Side-chain requirements for a minibinder to a DUF4326 domain-containing protein

The surface that the binder covers on its target, a DUF4326 domain-containing protein, runs from a strand and nearby loops to a helical region where nonpolar side chains lie among arginines. The binder is a helical protein of 65 residues. All structures and effects on binding described here are computed, not measured.

Target sequence: MRLPIRIQRRRARGWRMPAHTKYVGRGSLYGNPYRVARSARELEEGGELVVASADEAVARYREWIEQTREGRFVASCAARNLWGLDLACWCKLDQPCHADVLLEIANPRGEDEFKNRYYRMWDRE

Starting binder sequence: MSEEEKKEIIKKFKKAAKSIKEFIRKMGDKDLSDLEKSRLEDIVFVLEDFDKSDIIRDFVFDKLQ

In the starting model, the binder's second helix reaches from Arg9 and Lys22 of the target to its Arg80 and Asn81. A short loop leads into the binder's third helix, which lies against the target's Arg69, Phe73 and Ser76. Each variant is made from the best design so far and compared with it.

The first variant changes serine 38 to asparagine and phenylalanine 59 to tyrosine, and is a better predicted binder. In the second helix, Asn38 keeps the serine's hydrogen bonds to the target's Lys22, while its longer side chain lies against Lys22 and Tyr23 and hydrogen bonds to the Tyr23 backbone. Tyr59, in the third helix, meets the target's Arg69, Glu70 and Phe73 as before. The added contacts suggest that the asparagine helps, although its effect is not isolated. Both changes are carried forward.

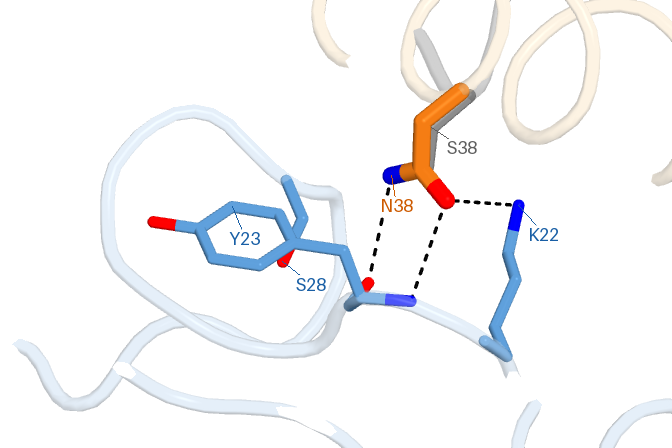
Serine 38 to asparagine beside the target's Lys22, Tyr23 and Ser28, with the old side chain gray, the new one orange and target residues blue. Each close-up shows one of several predicted models, with close polar atoms joined by dashes; the discussion ignores those that don't recur across predictions.

Changing aspartate 34 to tryptophan and aspartate 42 to tryptophan is predicted to impair binding severely. These second-helix aspartates form salt bridges with the target's Arg9 and Lys22, respectively, and Asp42 also hydrogen bonds to the backbone of the target's Leu29. The variant cannot be placed reliably, plausibly because bulky, neutral rings cannot stand in for the carboxylates. Both aspartates stay.

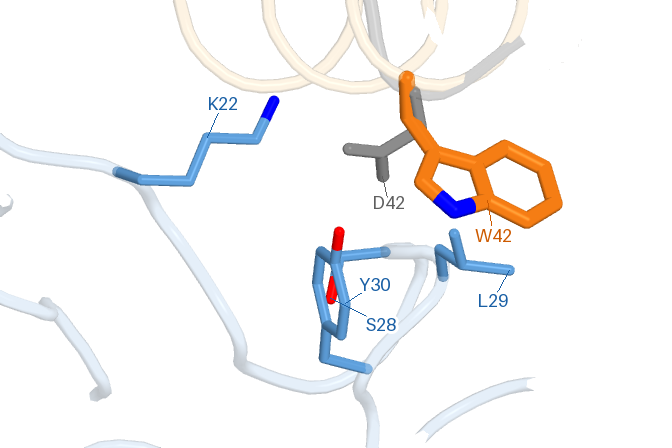
Aspartate 42 to tryptophan, overlaid on the earlier pose, near the target's Lys22 and Leu29.

With leucine 35 to glutamate and phenylalanine 45 to aspartate, both in the second helix, predicted affinity decreases sharply. Leu35 rests against the target's Arg9 and Tyr23, whereas the glutamate finds no lasting partner. Phe45 covers the target's Cys77, Arg80 and Asn81; the aspartate keeps only Asn81 and adds a hydrogen bond to Tyr30. Elsewhere in the binder, Glu41 gains a salt bridge and Asp34 loses one. Lost nonpolar packing is a likely cause, and the variant is dropped.

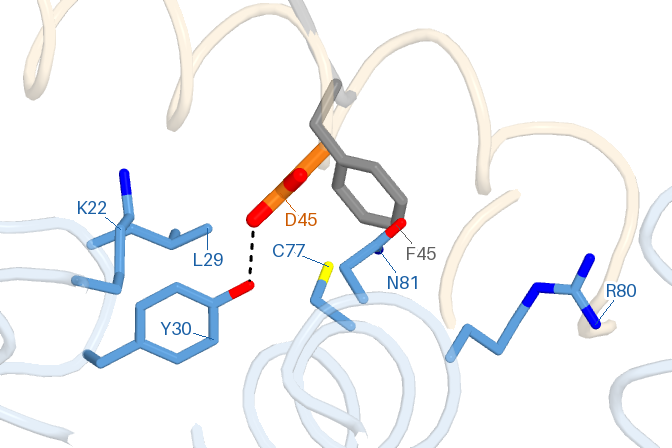
Phenylalanine 45 to aspartate among the target's Tyr30, Cys77, Arg80 and Asn81.

Aspartate 49 to asparagine, together with serine 53 to aspartate, is predicted to improve binding. Position 49, in the second helix, gives up its salt bridge to the target's Arg80. In the loop, where the serine only grazes the target, Asp53 now both pairs with that arginine and lies against it. The loop may be the better place from which to offer Arg80 a negative charge. This becomes the best design so far.

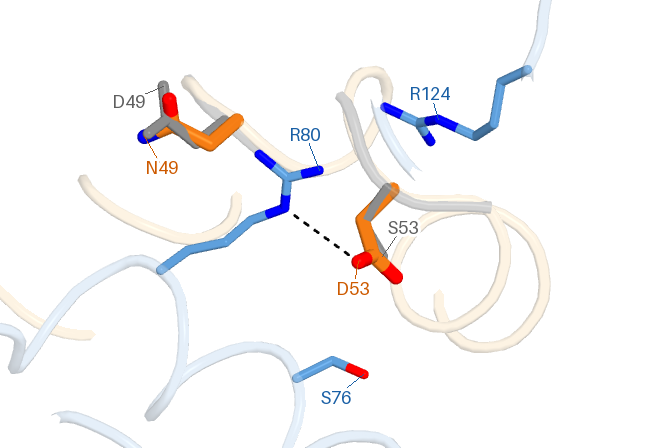
Serine 53 to aspartate and aspartate 49 to asparagine, with the target's Ser76, Arg80 and Arg124.

Valine 46 to leucine with aspartate 62 to tryptophan gives a poorer predicted binder. In the second helix, Leu46 keeps the valine's contact with the target's Phe73 and also reaches Leu29. In the third, Trp62 still touches the target's Arg69 but cannot form the aspartate's salt bridge. That loss may outweigh any extra packing, and neither change is kept.

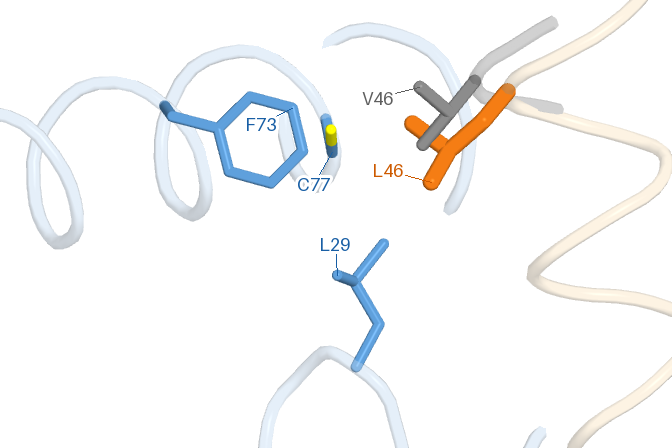
Valine 46 to leucine near the target's Leu29, Phe73 and Cys77.

On changing arginine 25 to glutamate and phenylalanine 45 to asparagine, predicted affinity decreases. Position 25, in the first helix, has no stable contact with the target in either form. Asn45 merely brushes the target's Asn81 and no longer meets Cys77 or Arg80, which makes the missing ring the likelier cause. The variant is set aside.

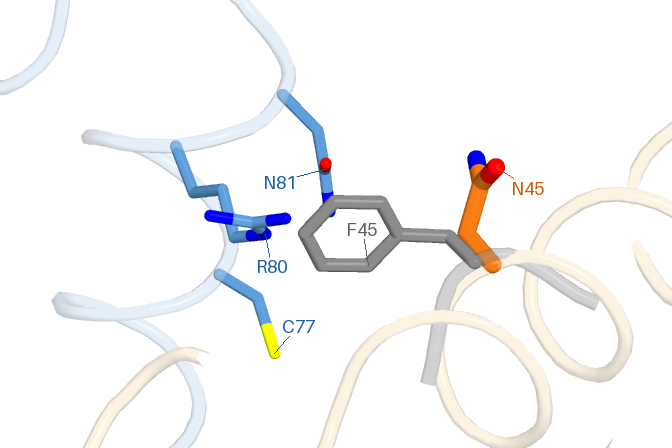
Phenylalanine 45 to asparagine beside the target's Cys77, Arg80 and Asn81.

Pairing alanine 16 to serine with phenylalanine 45 to asparagine is also predicted to impair binding, and is not adopted. Neither residue at first-helix position 16 engages the target, and Asn45 rests only on the target's Asn81. Two similar outcomes with different accompanying changes strengthen the inference that the small amide is a poor substitute for the ring.

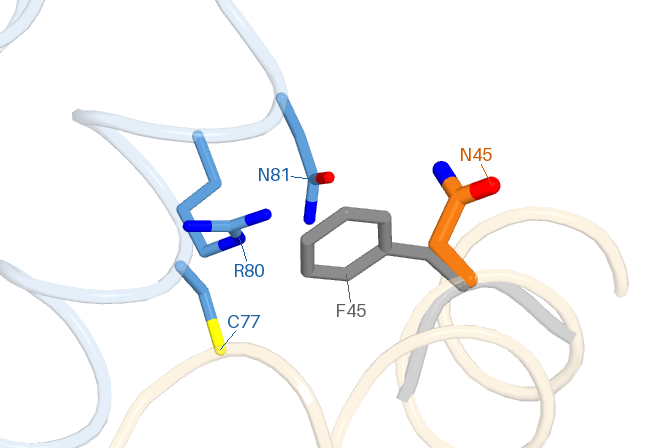
Phenylalanine 45 to asparagine in this variant, with the target's Cys77, Arg80 and Asn81.

Lysine 52 to glutamine and aspartate 62 to glutamate leave predicted affinity essentially unchanged. At the end of the second helix, the Lys52 backbone hydrogen bonds to the target's Arg80 and Arg124, and Gln52 retains the bond to Arg80. Glu62 lies less closely against the target's Arg69 but preserves the salt bridge, which suggests that charge matters more than length here. The best design so far stands.

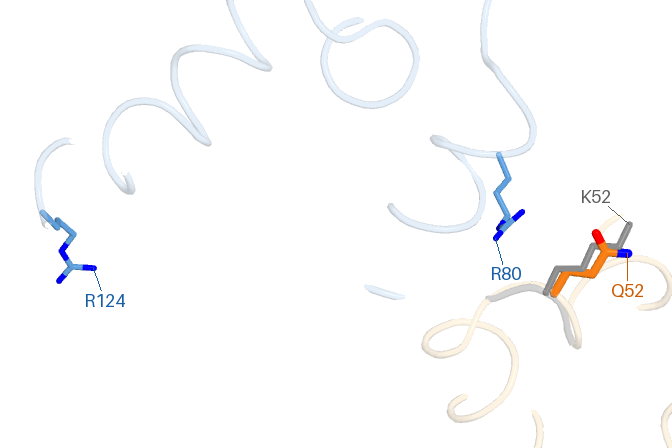
Lysine 52 to glutamine near the target's Arg80 and Arg124.

Asparagine 38 to tyrosine and phenylalanine 45 to leucine yield a far poorer predicted binder, which is discarded. No dependable pose emerges, so the new contacts are unknown. Tyrosine may be too large to reproduce the asparagine's hydrogen bonds to the target's Lys22 and Tyr23, while leucine offers less surface than the ring it replaces.

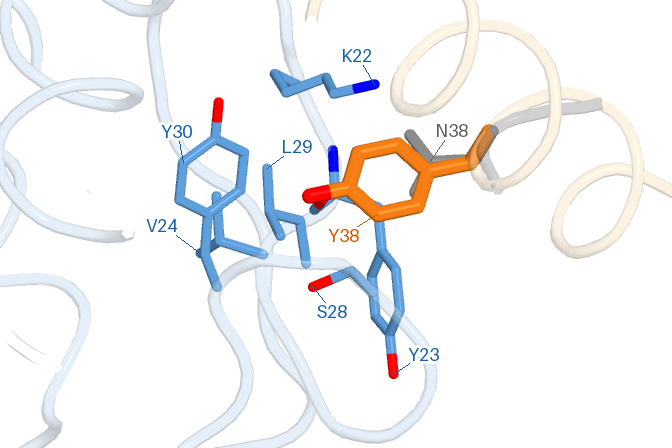
Asparagine 38 to tyrosine, overlaid on the earlier pose, near the target's Lys22 and Tyr23.

Valine 46 to glutamine, combined with aspartate 53 to tryptophan, is predicted to impair binding greatly. The first puts a polar amide where the valine meets the target's Phe73, and the second removes the charge that pairs with the target's Arg80. Either could be responsible, as the modelled complex is too uncertain to interpret. Neither is retained.

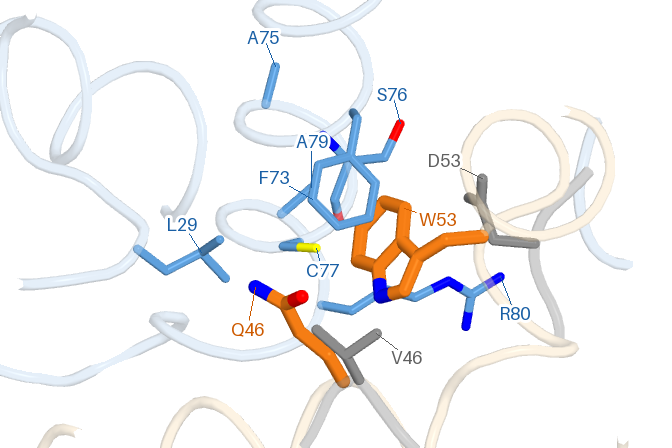
Aspartate 53 to tryptophan and valine 46 to glutamine, overlaid on the earlier pose, with the target's Phe73, Ser76 and Arg80.

After changing asparagine 38 to tryptophan and isoleucine 56 to lysine, predicted affinity decreases steeply. Ile56, in the third helix, sits against the target's Phe73, Ser76 and Cys77, a largely nonpolar spot where a charge is probably costly. Position 38 again trades its hydrogen-bonding amide for a large ring. The variant has no trustworthy placement to test either explanation, and it is rejected.

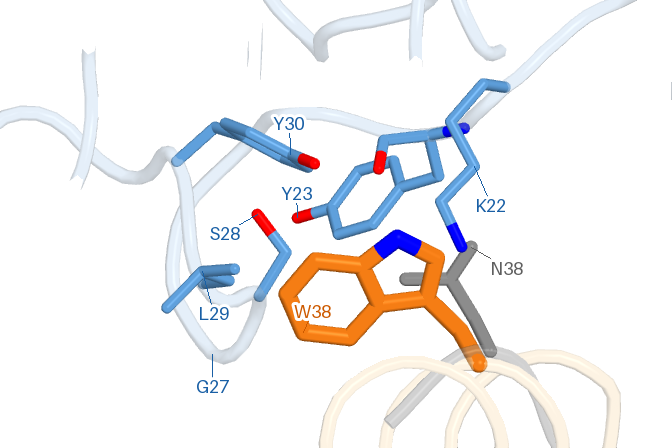
Asparagine 38 to tryptophan, overlaid on the earlier pose, near the target's Lys22, Tyr23 and Ser28.

The variant with aspartate 34 to leucine and aspartate 42 to glutamate is a much poorer predicted binder. Leucine cannot form the salt bridge to the target's Arg9. Glutamate keeps the charge at position 42, but may be too long to engage the target's Lys22 and Leu29 backbone together. How this variant sits on the target is unresolved, and the aspartates remain.

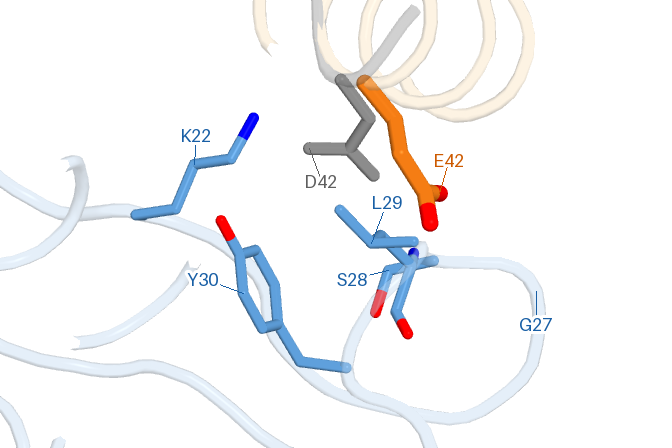
Aspartate 42 to glutamate, overlaid on the earlier pose, beside the target's Lys22, Ser28 and Leu29.

Phenylalanine 45 to tryptophan with tyrosine 59 to phenylalanine makes little difference to predicted binding. Trp45 covers the target's Cys77, Arg80 and Asn81, as the phenylalanine does, and adds a hydrogen bond to Asn81. Phe59 keeps the tyrosine's partners. Unless the two changes offset each other, position 45 accepts a larger ring and the hydroxyl at 59 is dispensable. Phe45 and Tyr59 are kept.

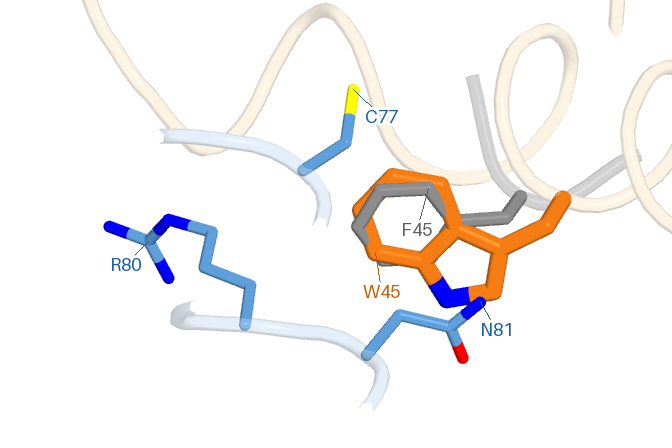
Phenylalanine 45 to tryptophan with the target's Cys77, Arg80 and Asn81.

Changing glutamate 41 to aspartate and lysine 52 to threonine is predicted to impair binding badly, and the variant is dropped. It has no reliable pose, and the old contacts do not readily explain why: Glu41, in the second helix, only skims the target's Lys22, and Lys52 bonds through its backbone. Threonine and aspartate both favor helices less than the residues they replace, so a disturbed second helix is one possibility.

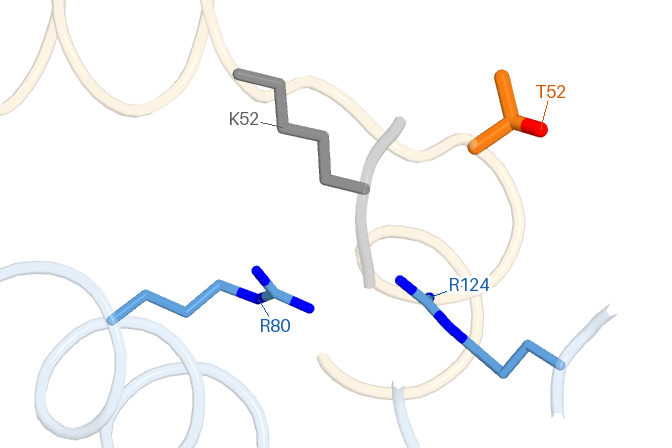
Lysine 52 to threonine, overlaid on the earlier pose, near the target's Arg80 and Arg124.

With phenylalanine 45 to threonine and isoleucine 55 to methionine, predicted affinity decreases by a wide margin. Thr45 touches the target's Leu29 and Cys77 but loses Arg80 and Asn81, while Met55, in the third helix, keeps the target's Arg72 and loses Ser76. The binder's Glu41 and Val46 gain contacts, but its Ile56 and Asp62 no longer pack against the target's Cys77 and Arg69, respectively. The fit along the target's helical region appears to loosen, and both changes are abandoned.

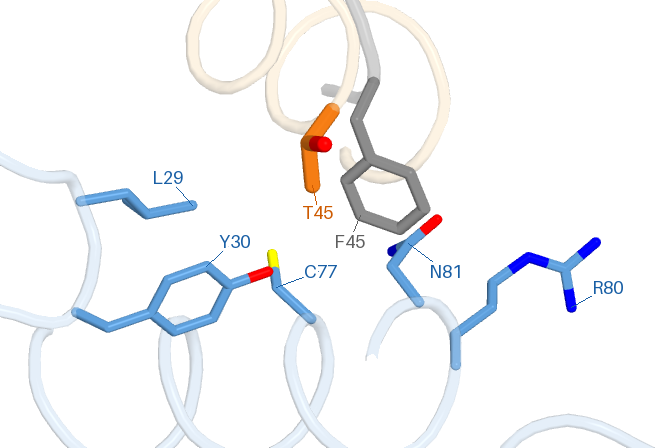
Phenylalanine 45 to threonine among the target's Leu29, Cys77, Arg80 and Asn81.

Phenylalanine 45 to proline and aspartate 58 to serine produce a far poorer predicted binder, which is not kept. Pro45 retains only the target's Cys77, and third-helix position 58 loses a marginal contact with the target's Arg69. The whole binder shifts: its Asp34 leaves the target's Arg9 for Met17, and its Leu35 comes away from the target's Arg9 and Tyr23. Besides removing the aromatic ring, proline may distort the second helix.

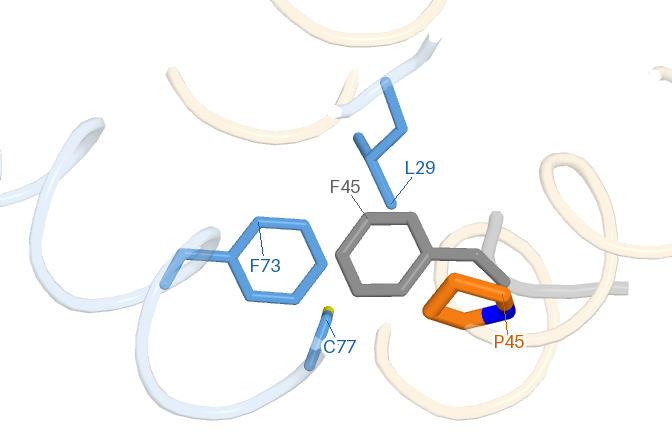
Phenylalanine 45 to proline, with the old binder overlaid on the new pose, near the target's Leu29, Phe73 and Cys77.

Glutamate 41 to leucine together with phenylalanine 45 to leucine is predicted to impair binding. Leu41 makes no lasting contact, and Leu45 reaches the target's Asn81 but not Cys77 or Arg80. Nonpolar character alone therefore seems insufficient at position 45. The variant is set aside.

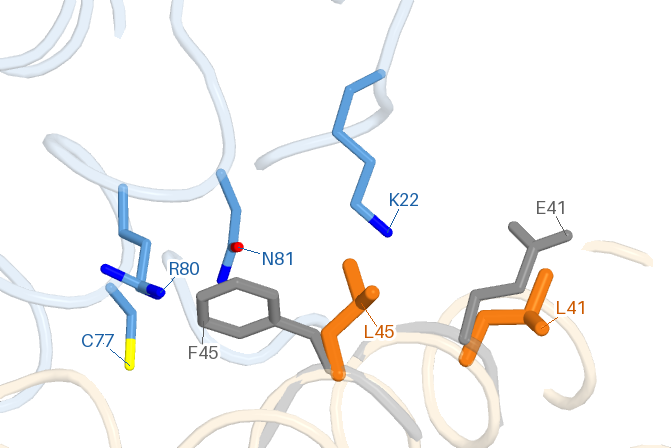
Phenylalanine 45 to leucine and glutamate 41 to leucine, with the target's Lys22, Cys77, Arg80 and Asn81.

Changing phenylalanine 45 to tyrosine and isoleucine 56 to leucine gives a poorer predicted binder. Tyr45 still meets the target's Cys77 and Asn81 but loses Arg80, whereas Leu56 has the same partners as the isoleucine. The lost arginine contact may be the cause, although the different branching of leucine could also matter. Neither change is carried forward.

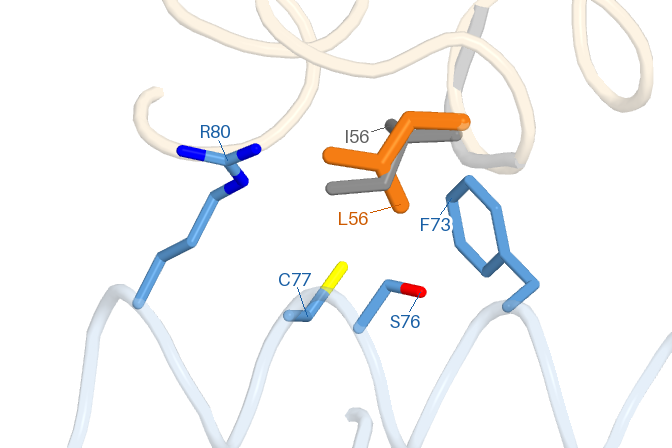
Isoleucine 56 to leucine beside the target's Phe73, Ser76 and Cys77.

The best design overall is the fourth variant, which combines serine 38 to asparagine, aspartate 49 to asparagine, serine 53 to aspartate and phenylalanine 59 to tyrosine. It is a far better predicted binder than the starting design, and its interface is modelled with confidence.

Final binder sequence: MSEEEKKEIIKKFKKAAKSIKEFIRKMGDKDLSDLEKNRLEDIVFVLENFDKDDIIRDYVFDKLQ

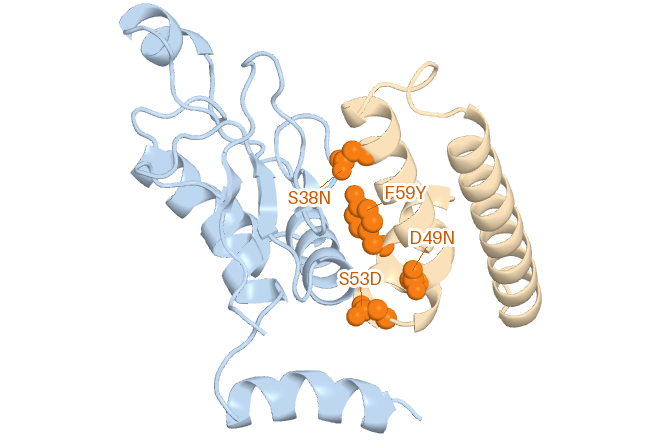
The whole final complex, with the target pale blue, the binder pale orange and side chains that differ from the start as orange spheres.

Against this target, the predictions favor a nonpolar center flanked by acidic side chains. The binder's Phe45, Val46, Ile55, Ile56 and Tyr59 cover the target's helical region around Phe73 and Cys77. Position 45 does best with a ring that spans the target's Cys77, Arg80 and Asn81, as phenylalanine and tryptophan do, and position 59 appears to accept tyrosine or phenylalanine. Around this center, aspartates at binder positions 34, 42, 53 and 62 pair with the target's Arg9, Lys22, Arg80 and Arg69, with glutamate apparently tolerated at 62. A compact asparagine at 38 hydrogen bonds to the target's strand.

Because the changes come in pairs, each of these preferences is an inference. With that limit, the predictions argue against small, polar or aliphatic residues and proline at 45, large rings at 38, polar or charged side chains at 35, 46 and 56, and giving up a salt bridge without supplying another to the same target residue.